Binder side chains and a tryptophan-rich target

A tryptophan sits in a loop at the tail of our target, the TIGR02450 family Trp-rich protein from Betaproteobacteria. Its broad ring shares the site with a tyrosine and several charged side chains. All structures and binding effects here are computed, not measured.

Target sequence: MPVRLNPRKLLLSKWTAVQPQHKEKHFLVTRVLLPDDPSQPITEVELEAVYTRRSRIIAWQALTDSSCWRQGWL

Starting minibinder, 82 residues: SKADEDLLDAVLDKVAPKADSGSKKDLAKLFRATALSEMKKNGMKKLSREAVKHLKGFASDLGLDFKALGLPVAPGAEDADD

Structure prediction before any mutation:
């Protein structure tokens, strides 16, 4: 299957955790981290939990796992 | 506090699914109505500083002006305008 996400289009995208933890159900991509070498692919995004306002850096490919993430705030 | 957490939880659960499905005007109405309803359920007459901080952030995420929602806030809870 082709990749369903384009990391260049993830900024401000909304996500729902399938199994919420610590009252963290709704998330927002607040940053797309550009590599130091611009010839390298984008690998990471900053994901902020809306409820707690806590952010973490993740591999953007983690968002493709539908057992963990659904696109949109559901 | 637990009351603050319950309020935030309910507002997020009811408002977030509508973030992209209506006009900003309708979303603001839903936000305000939901917040007031949950304040009553939790015995809150005014939003605490912590609750305002989180709701203001959520309103910003939705593209809404929190001050325009006209929610009752505790003295000093809105000392940051942006």
């Amino acid at each position: 299957m082709p990749v369903r996400l384009n990391p260049r289009k993830l900024l401000l995208s909304k996500w729902t955790a399938v199994q919420p933890q610590h009252k963290e159900k709704h998330f927002l991509v607040t940053r797309v981290l550009l590599p130091d070498d611009p010839s390298q692919p984008i690998t990471e995004v900053e994901l902020e939990a809306v409820y707690t306002r806590r952010s973490r850096i993740i591999a953007w490919q983690a968002l493709t796992d539908s057992s963990c993430w659904r696109q949109g705030w559901l | 506090s637990k009351a603050d957490e319950d309020l935030l939880d309910a507002v997020l659960d009811k408002v977030a699914p509508k973030a992209d499905s209506g006009s900003k005007k309708d979303l603001a109405k839903l936000f305000r109505a939901t917040a007031l309803s949950e304040m009553k359920k939790n015995g809150m007459k005014k939003l605490s500083r912590e609750a305002v901080k989180h709701l203001k952030g959520f309103a910003s995420d939705l593209g809404l002006d929190f001050k325009a929602l006209g929610l009752p806030v505790a003295p000093g809870a809105e000392d940051a305008d942006d």

Each mutant carries one or more swaps in the binder and is compared with the working design, the best so far, which stays in place unless beaten.

Q: What does Leu12→Tyr do in helix 1?

A: The mutant is a poorer predicted binder. Neither it nor the starting design can be placed reliably on the target, so contacts cannot say why.

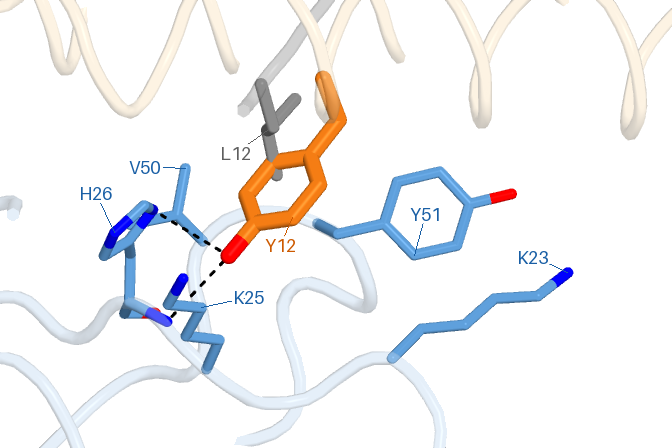
Leu12→Tyr, old side chain gray and new orange, with target Lys23, Lys25, His26, Val50 and Tyr51 in blue. Here and below, any dashes link polar atoms that lie close in one sampled model; the text counts only contacts that most of the models share.

Q: And Asp20→Tyr, farther along that helix?

A: It is predicted to diminish binding. A negative charge gives way to a ring, but the binder's placement remains uncertain.

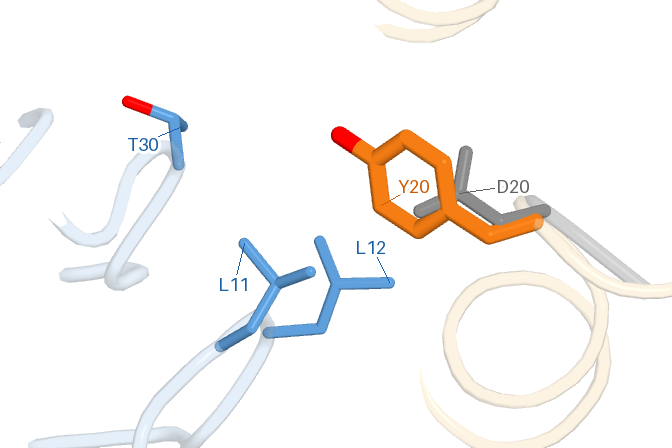
Asp20→Tyr with target Leu11, Leu12 and Thr30, the old binder overlaid on the new pose.

Q: How does Pro17→Ile fare, also in helix 1?

A: The modelled interaction gets weaker. Isoleucine lifts proline's backbone constraint, yet no dependable pose emerges.

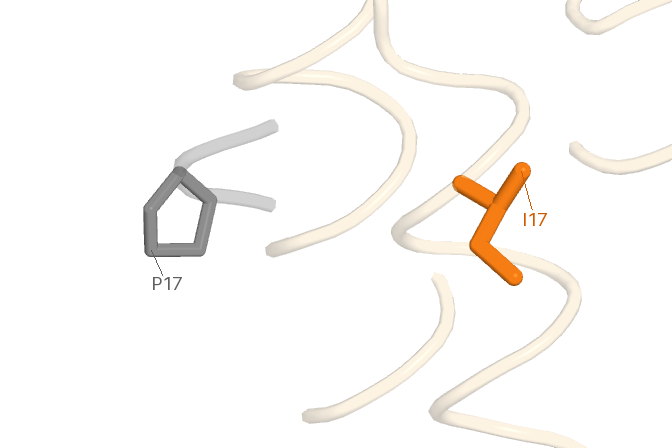
Pro17→Ile, the old binder overlaid on the new pose.

Q: What about Phe58→Leu in helix 3?

A: This mutant is less likely to bind, by the model. The side chain shrinks but stays hydrophobic, and its contacts are too uncertain to interpret.

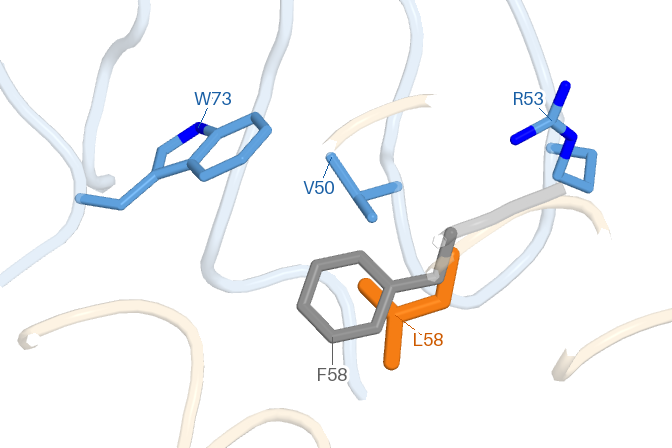
Phe58→Leu with target Val50, Arg53 and Trp73.

Q: And His54→Leu, one turn earlier?

A: It is expected to be a weaker binder. Leucine lacks histidine's hydrogen-bonding ring, though without a settled pose the cause stays open.

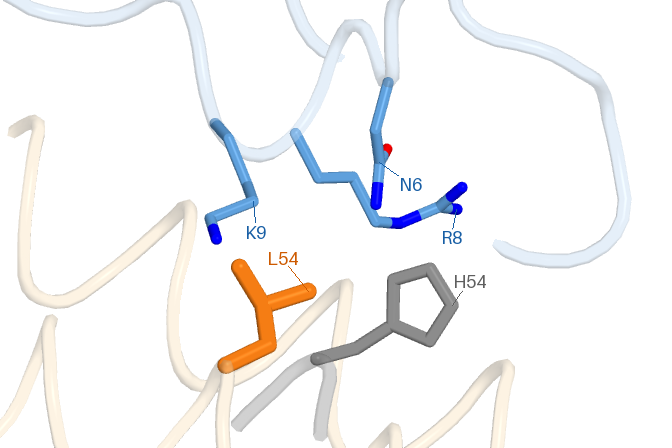
His54→Leu with target Asn6, Arg8 and Lys9, the old binder overlaid on the new pose.

Q: What comes of Asp9→Glu in helix 1?

A: The mutant is a far better predicted binder and becomes the working design. It now takes a well-defined position, with Glu9 forming a salt bridge to target loop residue Lys23. The charge is unchanged, so the extra methylene probably supplies the reach.

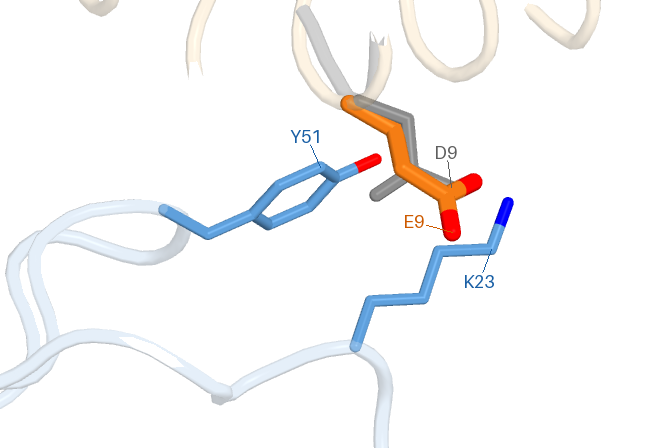
Asp9→Glu with target Lys23 and Tyr51.

Q: What does Asp61→Gln do in helix 3?

A: The modelled interaction gets far weaker. Asp61 lies against target Leu28 and pairs with target Arg53, despite the like charge of target Glu48 nearby. With glutamine the pose becomes unreliable, perhaps because the salt bridge goes with too little to replace it.

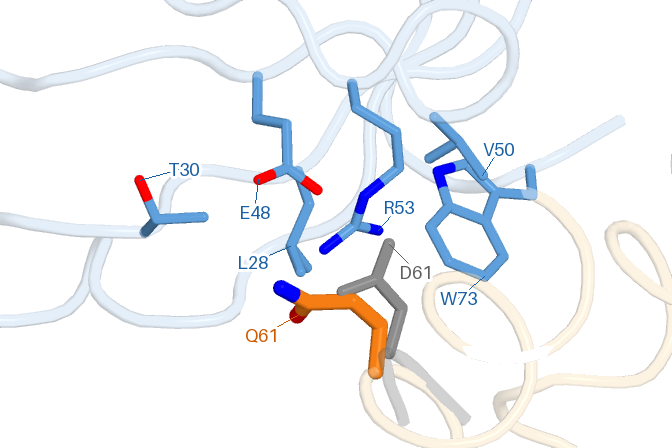
Asp61→Gln overlaid on the earlier pose, with target Leu28, Glu48 and Arg53.

Q: How about Lys18→Ile/Lys25→Ala, in binder helices 1 and 2?

A: The pair is predicted to diminish binding. Neither position holds a lasting target contact, before or after. Elsewhere, binder Asp20 comes to rest on target Lys14, while binder Leu62 leaves target Trp73. The effect may be indirect, and neither swap can be singled out.

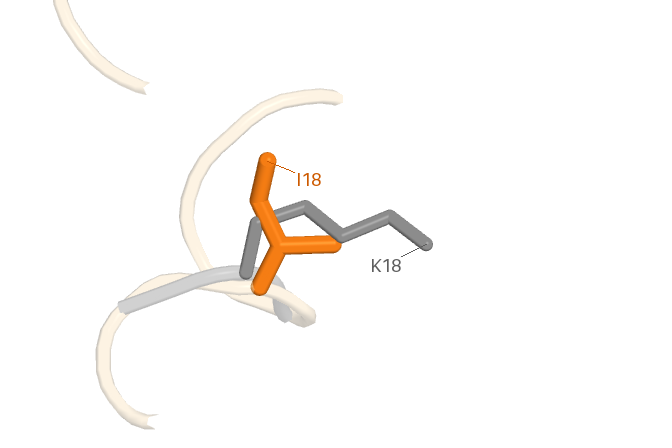
Lys18→Ile, with no target residue near enough to draw.

Q: What happens with Ala16→His in helix 1?

A: The mutant is far less likely to bind, by the model. Alanine's methyl nestles against target His26 and Trp73, whereas histidine leaves no trustworthy pose. There is probably no room for another ring.

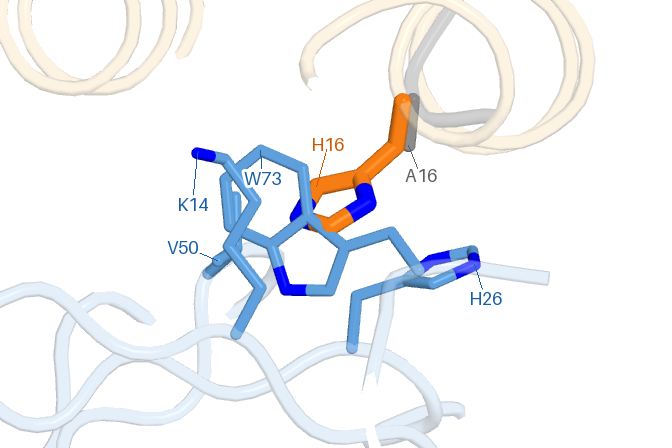
Ala16→His overlaid on the earlier pose, with target Lys14, His26, Val50 and Trp73.

Q: And Leu12→Ile, a turn away?

A: It is a poorer predicted binder. Both isomers touch target Val50 and Tyr51, but binder Asp13 loses its salt bridge to target Lys25. Branching closer to the backbone may nudge this neighbour out of line.

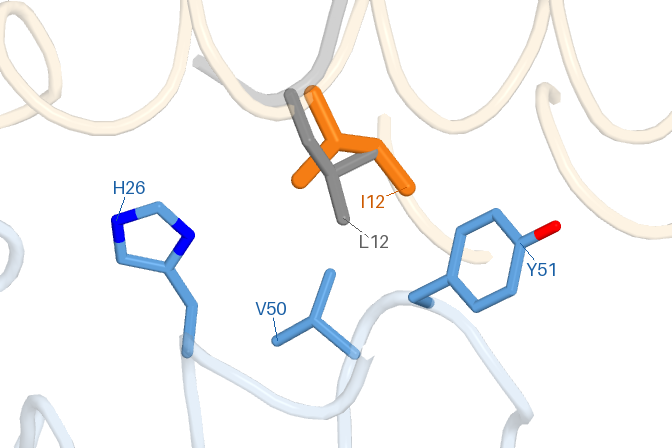
Leu12→Ile with target His26, Val50 and Tyr51.

Q: What about Gly22→Leu/Asp61→Ile, in a loop and helix 3?

A: The modelled interaction gets stronger, and both swaps enter the working design. Position 22 has no consistent target contact in either form. Position 61 trades its contact with target Leu28, its salt bridge to Arg53 and its closeness to Glu48 for packing against target Val50, Arg53 and Trp73. Binder His54 also settles against target Tyr51, and binder Asp20 replaces Ala19 in leaning on target Lys14. Hydrophobic packing may repay the lost salt bridge as glutamine cannot, but neither swap is tested alone.

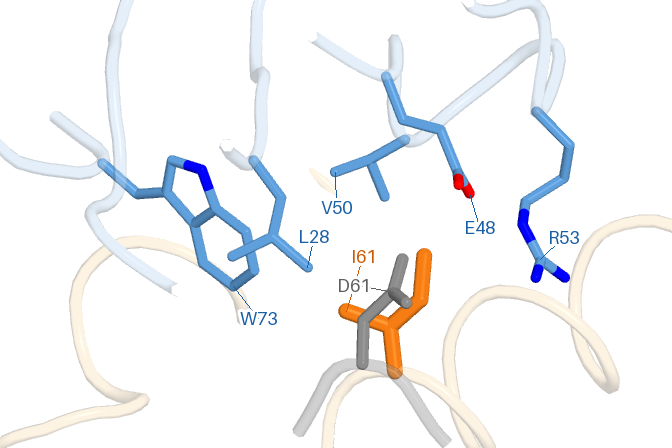
Asp61→Ile with target Leu28, Glu48, Val50, Arg53 and Trp73.

Q: How does Glu9→Asp/Leu12→Ile fare in helix 1?

A: It is expected to be a weaker binder. The shorter acid loses target Lys23 and only grazes Tyr51. Ile12 adds target His26 to its contacts, but binder Asp13 again parts from target Lys25, and binder His54 loses its packing and hydrogen bond with target Tyr51. Both swaps plausibly contribute, given how each residue fares separately.

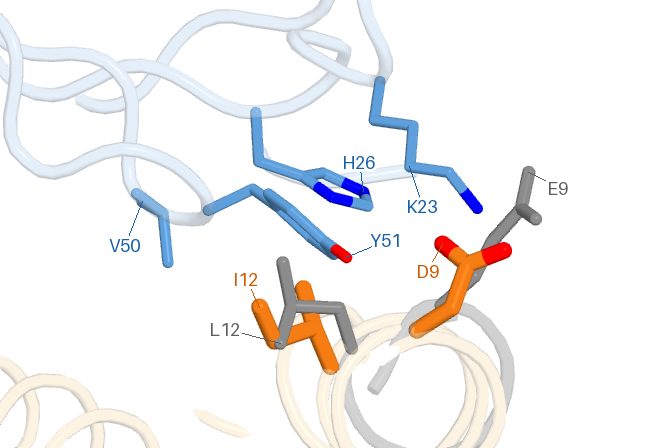
Glu9→Asp/Leu12→Ile with target Lys23, His26, Val50 and Tyr51.

Q: What does Asp20→Asn do in that helix?

A: It is predicted to diminish binding sharply. Aspartate both rests against and salt-bridges Lys14, on a target strand, while asparagine offers only a hydrogen bond. Their shapes nearly match, so charge is the likely difference.

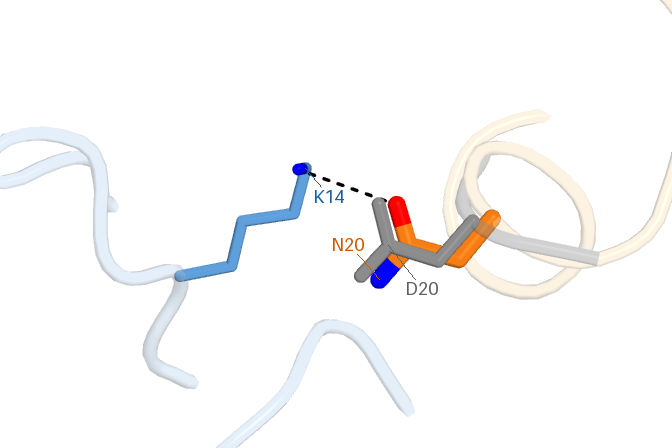
Asp20→Asn with target Lys14.

Q: And Ala19→Trp, next door?

A: This is a far poorer predicted binder. Alanine sits against target Trp73, and with tryptophan the binder has no clear placement. The bulky indole presumably crowds that contact.

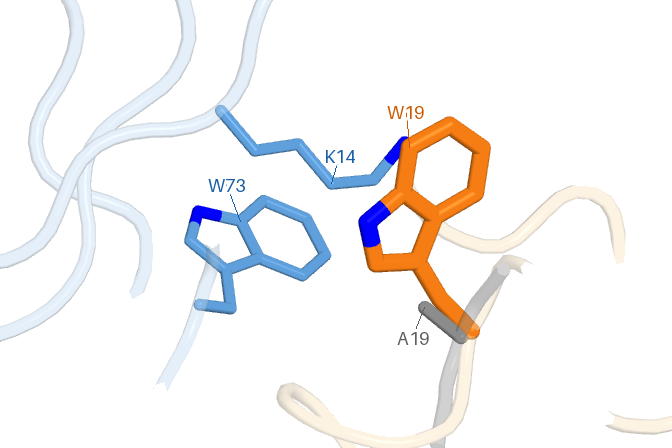
Ala19→Trp overlaid on the earlier pose, with target Lys14 and Trp73.

Q: What comes of Asp13→Glu in helix 1?

A: The modelled interaction gets weaker. Either acid forms a salt bridge with target Lys25, so the contacts do not explain it. Extra length may only add flexibility where aspartate already reaches.

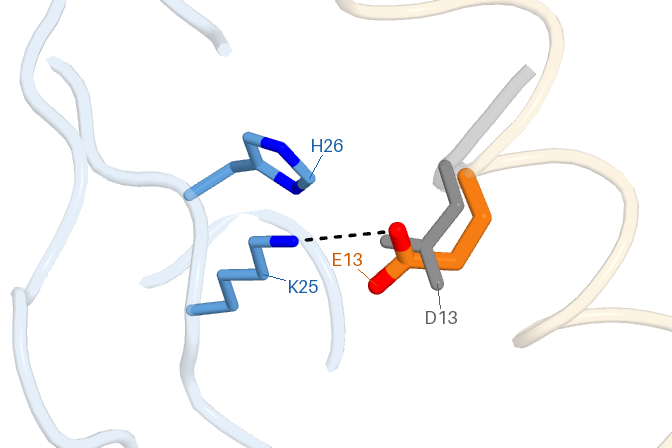
Asp13→Glu with target Lys25 and His26.

Q: How about Leu8→Val, earlier in the helix?

A: It is predicted to boost binding and joins the working design. Both side chains lie against target Tyr51, so the contacts give no clear reason. The smaller valine may fit the ring more comfortably.

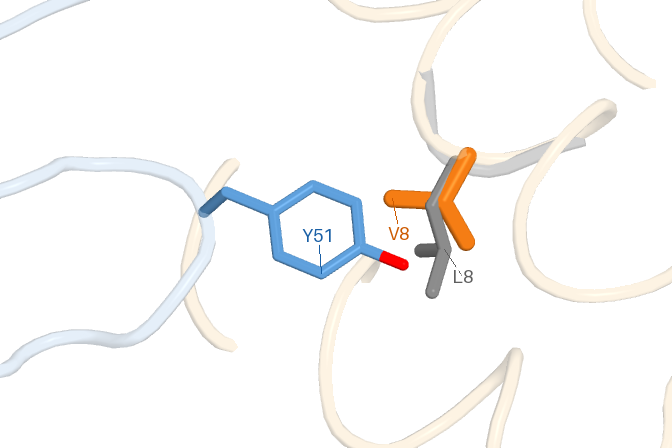
Leu8→Val with target Tyr51.

Q: What happens with Glu9→Gly/Pro17→Trp, both in helix 1?

A: The mutant is much less likely to bind, by the model. Glu9 touches target Tyr51 and forms a salt bridge with Lys23, whereas glycine merely brushes Tyr51. Pro17 rests on target Leu74, whereas tryptophan only skims target Trp73. Either loss could matter, and their shares cannot be separated.

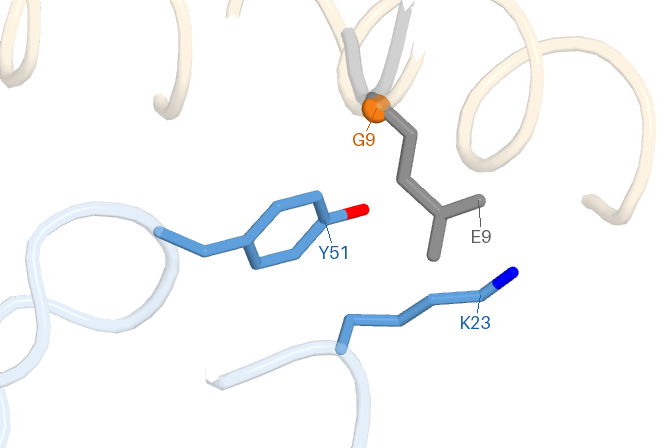
Glu9→Gly with target Lys23 and Tyr51.

Q: What does Glu5→Trp do in the same helix?

A: It is expected to be a far weaker binder. Tryptophan keeps contact with target Lys23 and adds Tyr51, but forfeits the salt bridge to Lys23. The charge pair seems worth more than the added surface.

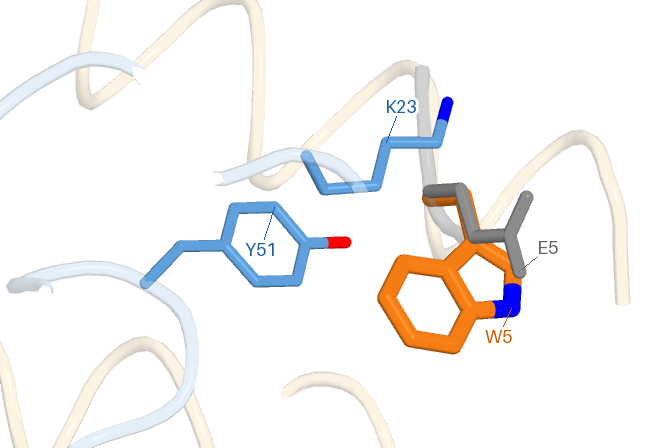
Glu5→Trp with target Lys23 and Tyr51.

The best design overall carries Leu8→Val/Asp9→Glu/Gly22→Leu/Asp61→Ile. It is a far better predicted binder than the start, with a confidently modelled interface.

Final sequence: SKADEDLVEAVLDKVAPKADSLSKKDLAKLFRATALSEMKKNGMKKLSREAVKHLKGFASILGLDFKALGLPVAPGAEDADD

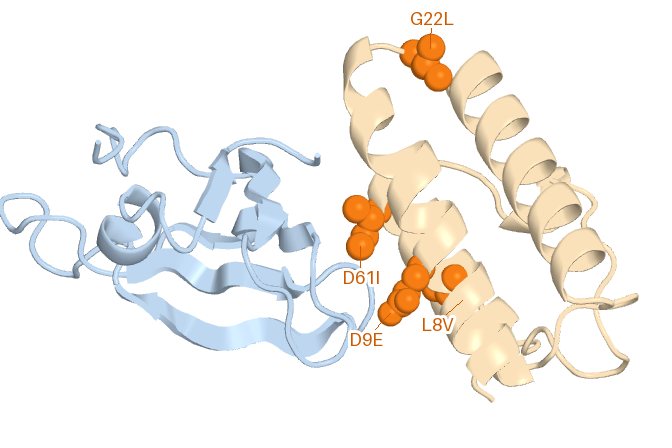
The final complex, target pale blue and binder pale orange, with side chains that differ from the start as orange spheres.

So what does this target want? The predictions favor acids along binder helix 1 facing the target's lysines: Glu5 and Glu9 for Lys23, Asp13 for Lys25, and Asp20 for Lys14. Length matters alongside charge, with glutamate preferred at 9 and aspartate at 13.

Among those acids, they favor modest hydrophobic side chains: Val8 on target Tyr51, Leu12 on target Val50 and Tyr51, Pro17 on target Leu74, and small alanines at 16 and 19 against target Trp73. From binder helix 3, His54 hydrogen-bonds to the backbone of target Tyr51, the Gly57 backbone bonds to target Arg53, and Phe58 covers target Val50. Binder Ile61, tested only alongside Leu22, lies across target Val50, Arg53 and Trp73.

The predictions disfavor removing the helix 1 interface charges, placing isoleucine at binder position 12 or glutamine at 61, and crowding the target's tryptophan with rings where a methyl group fits.